Mutations in a nanobody designed against glycine cleavage system H protein

The target was the glycine cleavage system H protein of Chromobacterium violaceum.

Target sequence: MSNIPAELKYVDSHEWLRLEADGSVTVGITAHAQELLGDIVFVELPKVGASLAKDEQAGVVESVKAASDVYCPIAGEVLAVNEELEGEPELANSDPYGDGWFFKIKPANAADLNGLMDAAAYAKEIGA

Starting nanobody, numbered sequentially rather than by an antibody scheme: QVQLVESGGGLVQAGGSLRLSCAASESISSFHRIGWFRQAPGPEREFVATIRLSDGKLYYRNSVKGRFTISRDNAKNTVYLQMNNMKPEDTAVYYCAAMVFIDSNGKELEYYWGQGTQVTVSS

The two are predicted to dock like this:
Amino acid sequence: MSNIPAELKYVDSHEWLRLEADGSVTVGITAHAQELLGDIVFVELPKVGASLAKDEQAGVVESVKAASDVYCPIAGEVLAVNEELEGEPELANSDPYGDGWFFKIKPANAADLNGLMDAAAYAKEIGA
Amino acid sequence: QVQLVESGGGLVQAGGSLRLSCAASESISSFHRIGWFRQAPGPEREFVATIRLSDGKLYYRNSVKGRFTISRDNAKNTVYLQMNNMKPEDTAVYYCAAMVFIDSNGKELEYYWGQGTQVTVSS
Repeated sequence: MSNIPAELKYVDSHEWLRLEADGSVTVGITAHAQELLGDIVFVELPKVGASLAKDEQAGVVESVKAASDVYCPIAGEVLAVNEELEGEPELANSDPYGDGWFFKIKPANAADLNGLMDAAAYAKEIGA
Repeated sequence: QVQLVESGGGLVQAGGSLRLSCAASESISSFHRIGWFRQAPGPEREFVATIRLSDGKLYYRNSVKGRFTISRDNAKNTVYLQMNNMKPEDTAVYYCAAMVFIDSNGKELEYYWGQGTQVTVSS
């Protein structure tokens, strides 16, 4: 069964979002997503400074079995990307909620997080 | 049907160098990405180096940065991997891989893989 941290927000495309103390939002893929993909061998991350619309493609994650788009579930500006993940993509497998984070945004409106799934809703979505 | 043929593998001493080549059966400028993966004895192929062909951006695995260089010759439809200061942990089968989008929306990917070339680094 996938680990689903209680404090995060989730979407059905299997991204997680964490609201940080400074108001930024960190985005990554869930433990469930990395299980479906298998061993991850490449990631493509958004450009720092890009403005992303709600549900805009922000990047790509690839295993030897599959590729999946990574979306930005809420509108925002990219503040940072995880350069360590680009050079060590397997961090998304081993630590999806920690060192395997993908990118960080300044949300256009932090209240947009309120429309996303909490951990219980996401658990129901993936049949956990 | 894209075909990729690797060459240049072999045995090398630690600290030595090898250069791998990958010849493609069609123009490499038609691919989204092309580059190198490797598989040591064990579970999975790992990314080594790749070129995004739309803008020429280069990507390297952290453990090879500064030691390996990916390059291309579009006229020869060939991609190269120059491997310097080689270490025993670089021992693996090296695969050339190309990725293309197979749909008009850029959401479905197809990988083309070469047969692989063995690289062995001895101490």

All structures and effects on binding were computed, and none was measured.

Trial 1 introduced R33M/Y111E, which was predicted to impair binding severely. In CDR1, R33 had packed against target F42 and formed a salt bridge with target E62, which also accepted a hydrogen bond from Y111 in CDR3. The variant could not be placed reliably. Removing a positive charge and adding a negative one near E62 probably both hurt, and the starting design remained the reference.

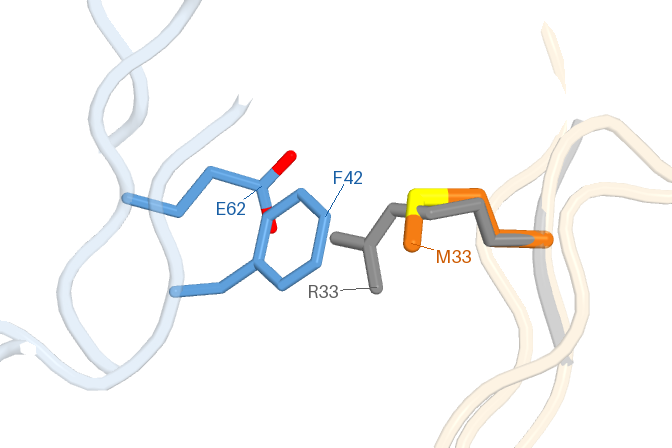
R33M near target F42 and E62, overlaid on the earlier pose, with the old side chain gray, the new one orange and target residues blue. Dashes in these pictures mark polar contacts in a single prediction; some don't hold up in repeat predictions, and the text doesn't count them.

In trial 2, R33Q alone was expected to reduce affinity sharply. No dependable binding mode emerged, and the mutation was dropped. Glutamine can donate hydrogen bonds but is shorter and uncharged, suggesting that the arginine's charge or reach mattered at target E62.

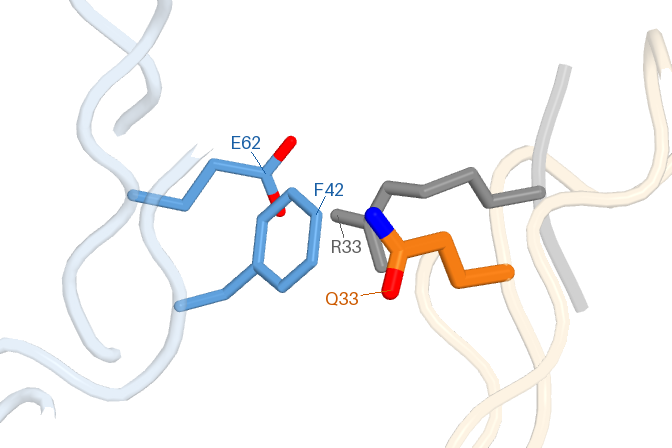
R33Q with target F42 and E62.

Trial 3 tested R52Y in CDR2, and predicted affinity was lower. R52 had formed a salt bridge with target E44, which a neutral tyrosine cannot reproduce. That loss may explain the uncertain placement of the variant, and R52 was kept.

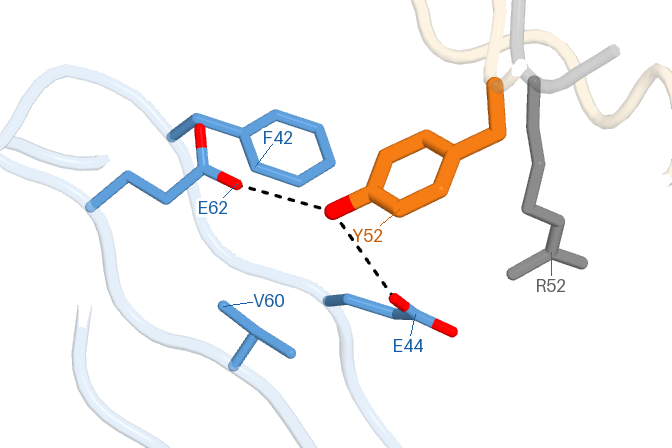
R52Y with target F42, E44, V60 and E62.

The CDR2 mutation Y59D, in trial 4, was computed to be favorable and entered the reference. Aspartate touched target F42, as tyrosine had. Elsewhere, binder H32 gained packing against target E62, and binder L109 gained a backbone hydrogen bond with target K65. The local contacts did not explain why an acid helped on this acidic surface, although the smaller residue may have let the nanobody settle differently.

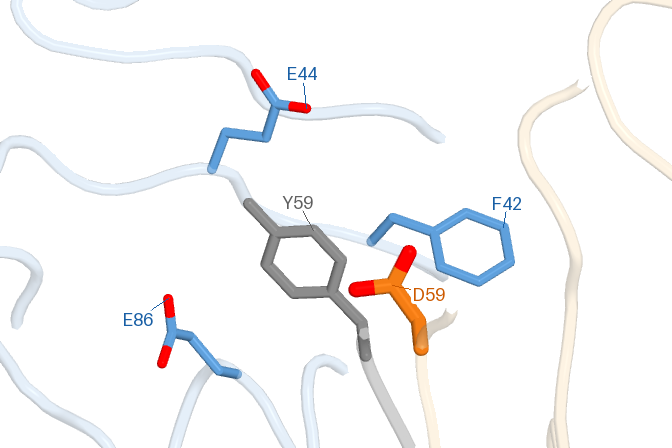
Y59D with target F42, E44 and E86.

Trial 5 combined L109F/Y111P in CDR3, giving what was expected to be a much weaker binder. In the reference, L109 bonded to the backbone of target K65 and packed against A66, while Y111 now lay against target V64. The variant had no well-defined position and was discarded. Phenylalanine might have crowded this target loop, or proline might have distorted CDR3.

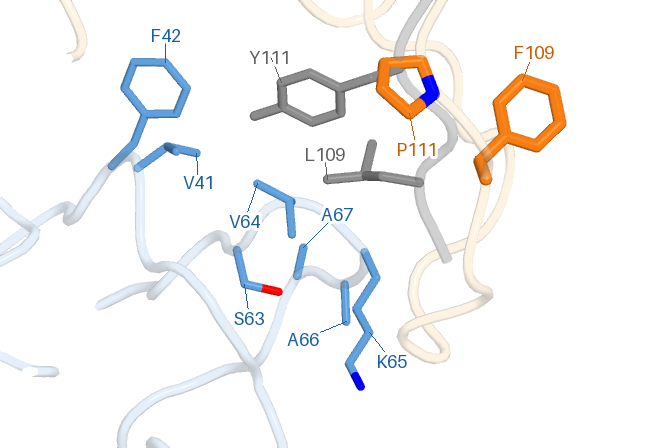
L109F/Y111P overlaid on the earlier pose, with target V41, F42 and S63 to A67.

For D59R/F101L, in trial 6, predicted affinity was far lower. D59 had contacted target F42, and F101 in CDR3 had packed against target A67. With no trustworthy pose, the cost of a bulky cation at 59 could not be separated from that of losing the ring at 101. Neither mutation was retained.

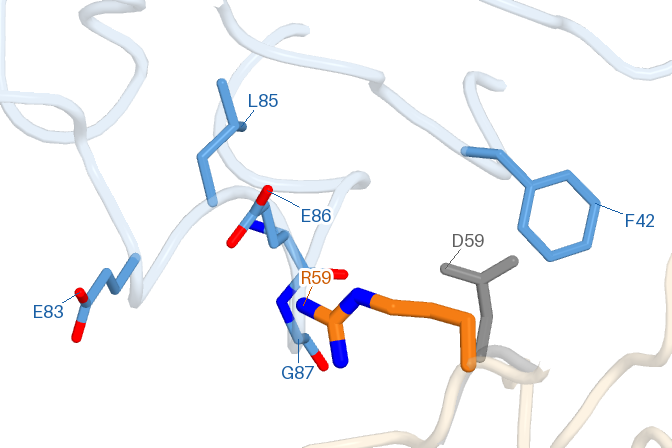
D59R overlaid on the earlier pose, with target F42, E83, L85, E86 and G87.

Trial 7 paired R33S/L109F, which was computed to be highly unfavorable. The complex was poorly defined, and the reference stood. Serine could replace neither the packing of R33 on target F42 nor its salt bridge with E62. Given trial 2, that loss could have sufficed, leaving unclear the effect of phenylalanine beside target K65 and A66.

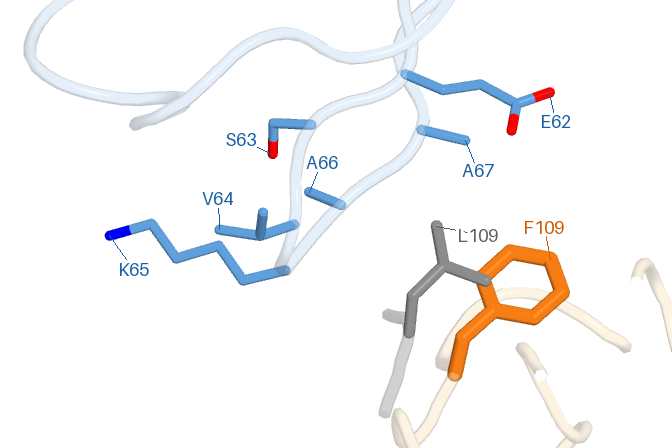
L109F overlaid on the earlier pose, with target E62 to A67.

In trial 8, R52F/Y111V was predicted to impair binding markedly. F52 packed against target F42 but gave up the salt bridge with target E44, while V111 still touched target V64. Binder K57 paired with target E44 instead, binder M99 reached target V41, and a like-charge approach between binder E44 and target D39 disappeared. These changes apparently could not offset losing the cation at 52, the ring at 111, or both, and the pair was set aside.

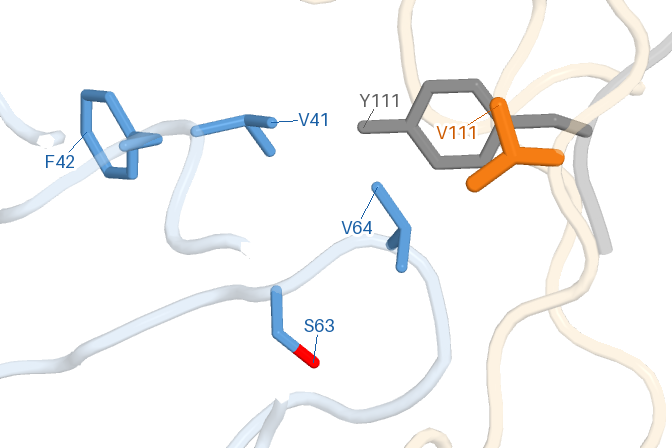
Y111V with target V41, F42, S63 and V64.

R52K/M99I, in trial 9, was expected to enhance affinity greatly and became the reference. K52 preserved the salt bridge with target E44 and also packed against it, while I99 in CDR3 contacted target F42 as methionine had. Binder R33 gained a second salt bridge, to target E44, and framework N62 donated a hydrogen bond to the backbone of target E84, although F101 left target A67. Lysine and the less flexible isoleucine may have allowed a closer fit, but their contributions were not separated.

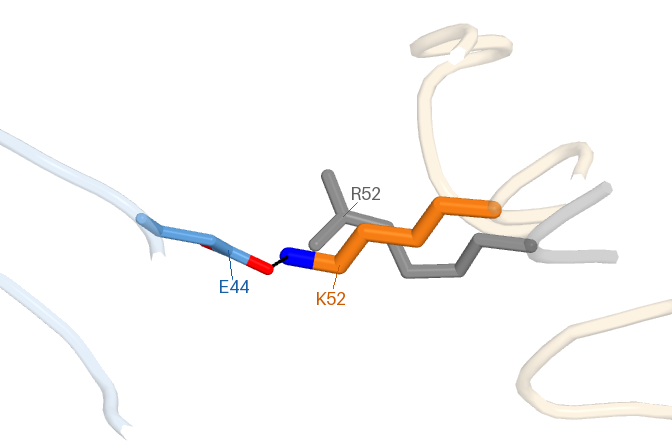
R52K with target E44.

Trial 10 introduced R33S/D59E, and predicted affinity fell steeply. R33 had by then bridged target E44 and E62 while packing on F42, whereas D59 had no persistent contact in this reference. The variant could not be positioned with confidence and was not kept. Loss of the arginine was the likelier cause, although the longer acid at 59 was not tested alone.

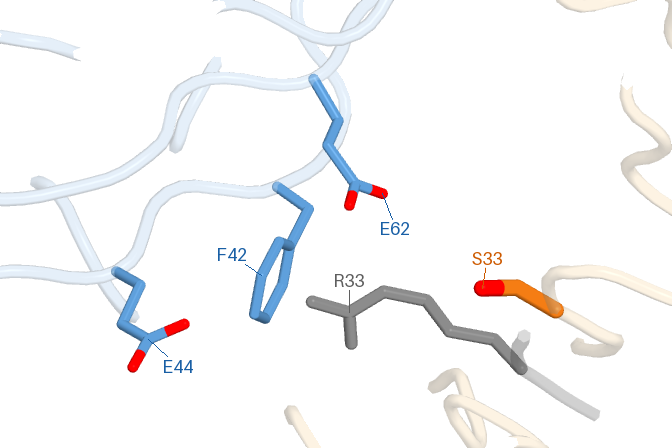
R33S with target F42, E44 and E62.

The T50D/Y111F variant of trial 11 was expected to be a far weaker binder. T50 in CDR2 had packed against target F42, and Y111 against V64. No reliable complex was obtained, and the reference was unchanged. Burying a carboxylate against F42 would plausibly be costly, though removal of the tyrosine hydroxyl may also have contributed.

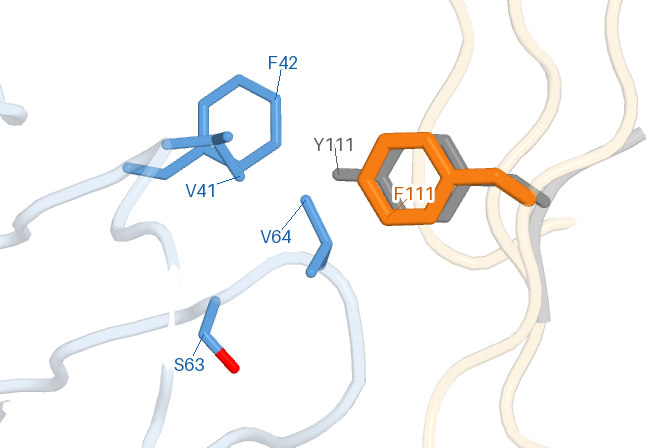
Y111F with target V41, F42, S63 and V64.

In trial 12, K107R left predicted affinity essentially unchanged and was not adopted. This CDR3 position kept its backbone hydrogen bond with target A67, which does not require a particular side chain, but lost its salt bridge with target D69. That ion pair may therefore have contributed little.

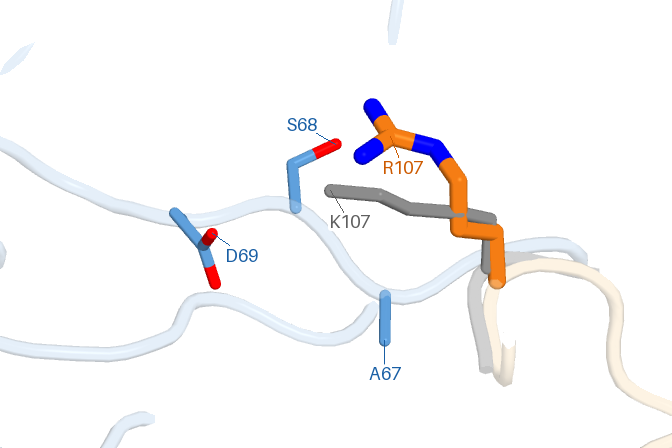
K107R with target A67, S68 and D69.

Trial 13 tested T50V/K107R, which was predicted to improve binding and was carried forward. V50 packed against target F42 as threonine had, and R107 held both the backbone bond to target A67 and the salt bridge with D69. Binder R33 and L109 gained packing on target E62, while H32 lost it. Because K107R alone had been neutral, the benefit probably came from T50V, which replaced a hydroxyl with a methyl group beside the aromatic ring.

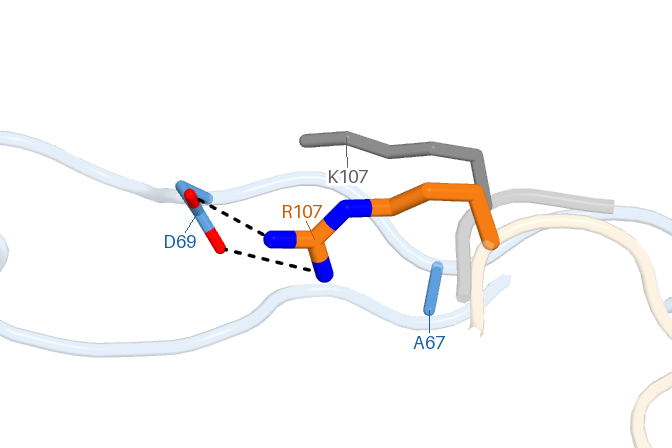
K107R with target A67 and D69.

V50I/Y111L, in trial 14, was computed to be strongly unfavorable and was dropped. Although larger than valine, I50 only grazed target F42, while L111 stayed against target V64. Binder K52 lost its packing on target E44, and binder N62 its bond to the E84 backbone. New contacts of binder H32, R61 and L109 with target E62, E88 and A67, respectively, did not compensate. Either mutation could have shifted the interface.

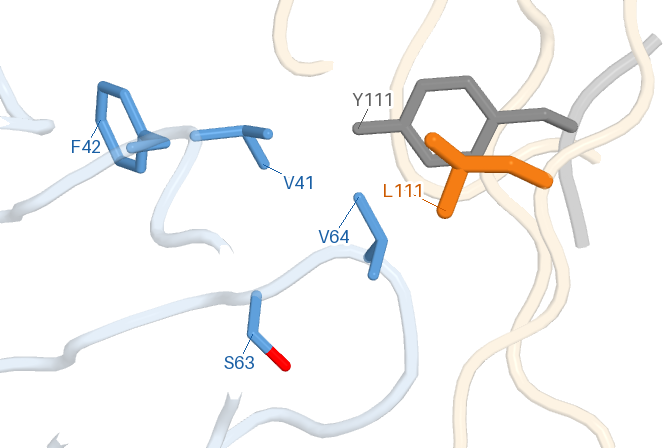
Y111L with target V41, F42, S63 and V64.

Trial 15 restored two starting residues through K52R/D59Y and was expected to reduce affinity substantially. R52 kept both packing and a salt bridge with target E44. Y59 touched target E86 as well as F42, which D59 contacted in this reference, while binder R33 lost its packing on target E62. These modest changes did not account for so large an effect, although its direction agreed with trials 4 and 9. The reference was retained.

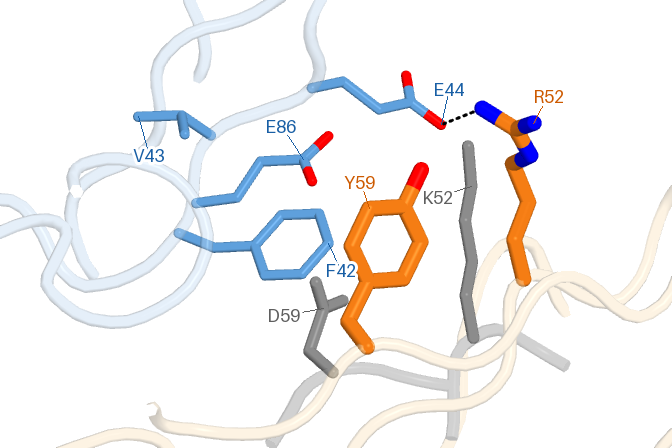
K52R/D59Y with target F42, V43, E44 and E86.

The best design was that of trial 13, carrying T50V/R52K/Y59D/M99I/K107R. It had a confidently modelled interface and was expected to be a much stronger binder than the starting nanobody.

Final sequence: QVQLVESGGGLVQAGGSLRLSCAASESISSFHRIGWFRQAPGPEREFVAVIKLSDGKLDYRNSVKGRFTISRDNAKNTVYLQMNNMKPEDTAVYYCAAIVFIDSNGRELEYYWGQGTQVTVSS

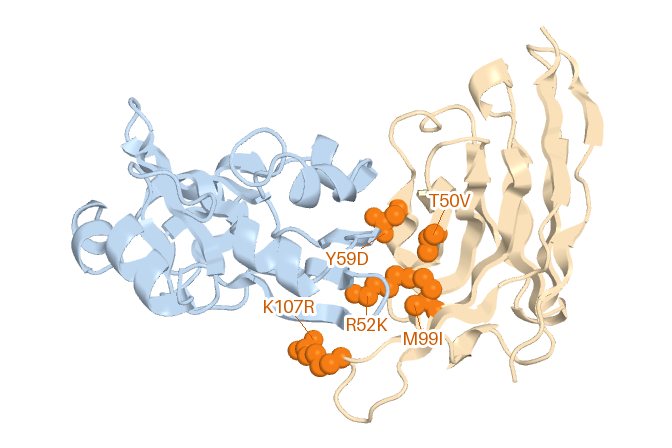
The final complex, with the target pale blue, the binder pale orange and side chains that differ from the start as orange spheres.

Overall, the predictions favored nonpolar packing around target F42, flanked by positive charges facing its acidic neighbors. Binder F37, F47, V50 and I99 surrounded that ring, with valine the preferred residue at 50. Arginine at 33 bridged target E44 and E62, and position 52 appeared to need a cation for target E44, with lysine favored in combination with I99. Aspartate was preferred to tyrosine at 59, for reasons the contacts left unclear. In CDR3, L109 and Y111 lay along target V64 to A66, and either lysine or arginine served at 107. Binder K57, R61 and N62 contacted the target stretch from E84 to E90 but were never mutated.

The predictions argued most directly against removing the charge at 33 or 52. Variants with aspartate or isoleucine at 50, phenylalanine at 109 or any tested replacement of Y111 also fared poorly, but each carried a second mutation, so these warnings were less certain.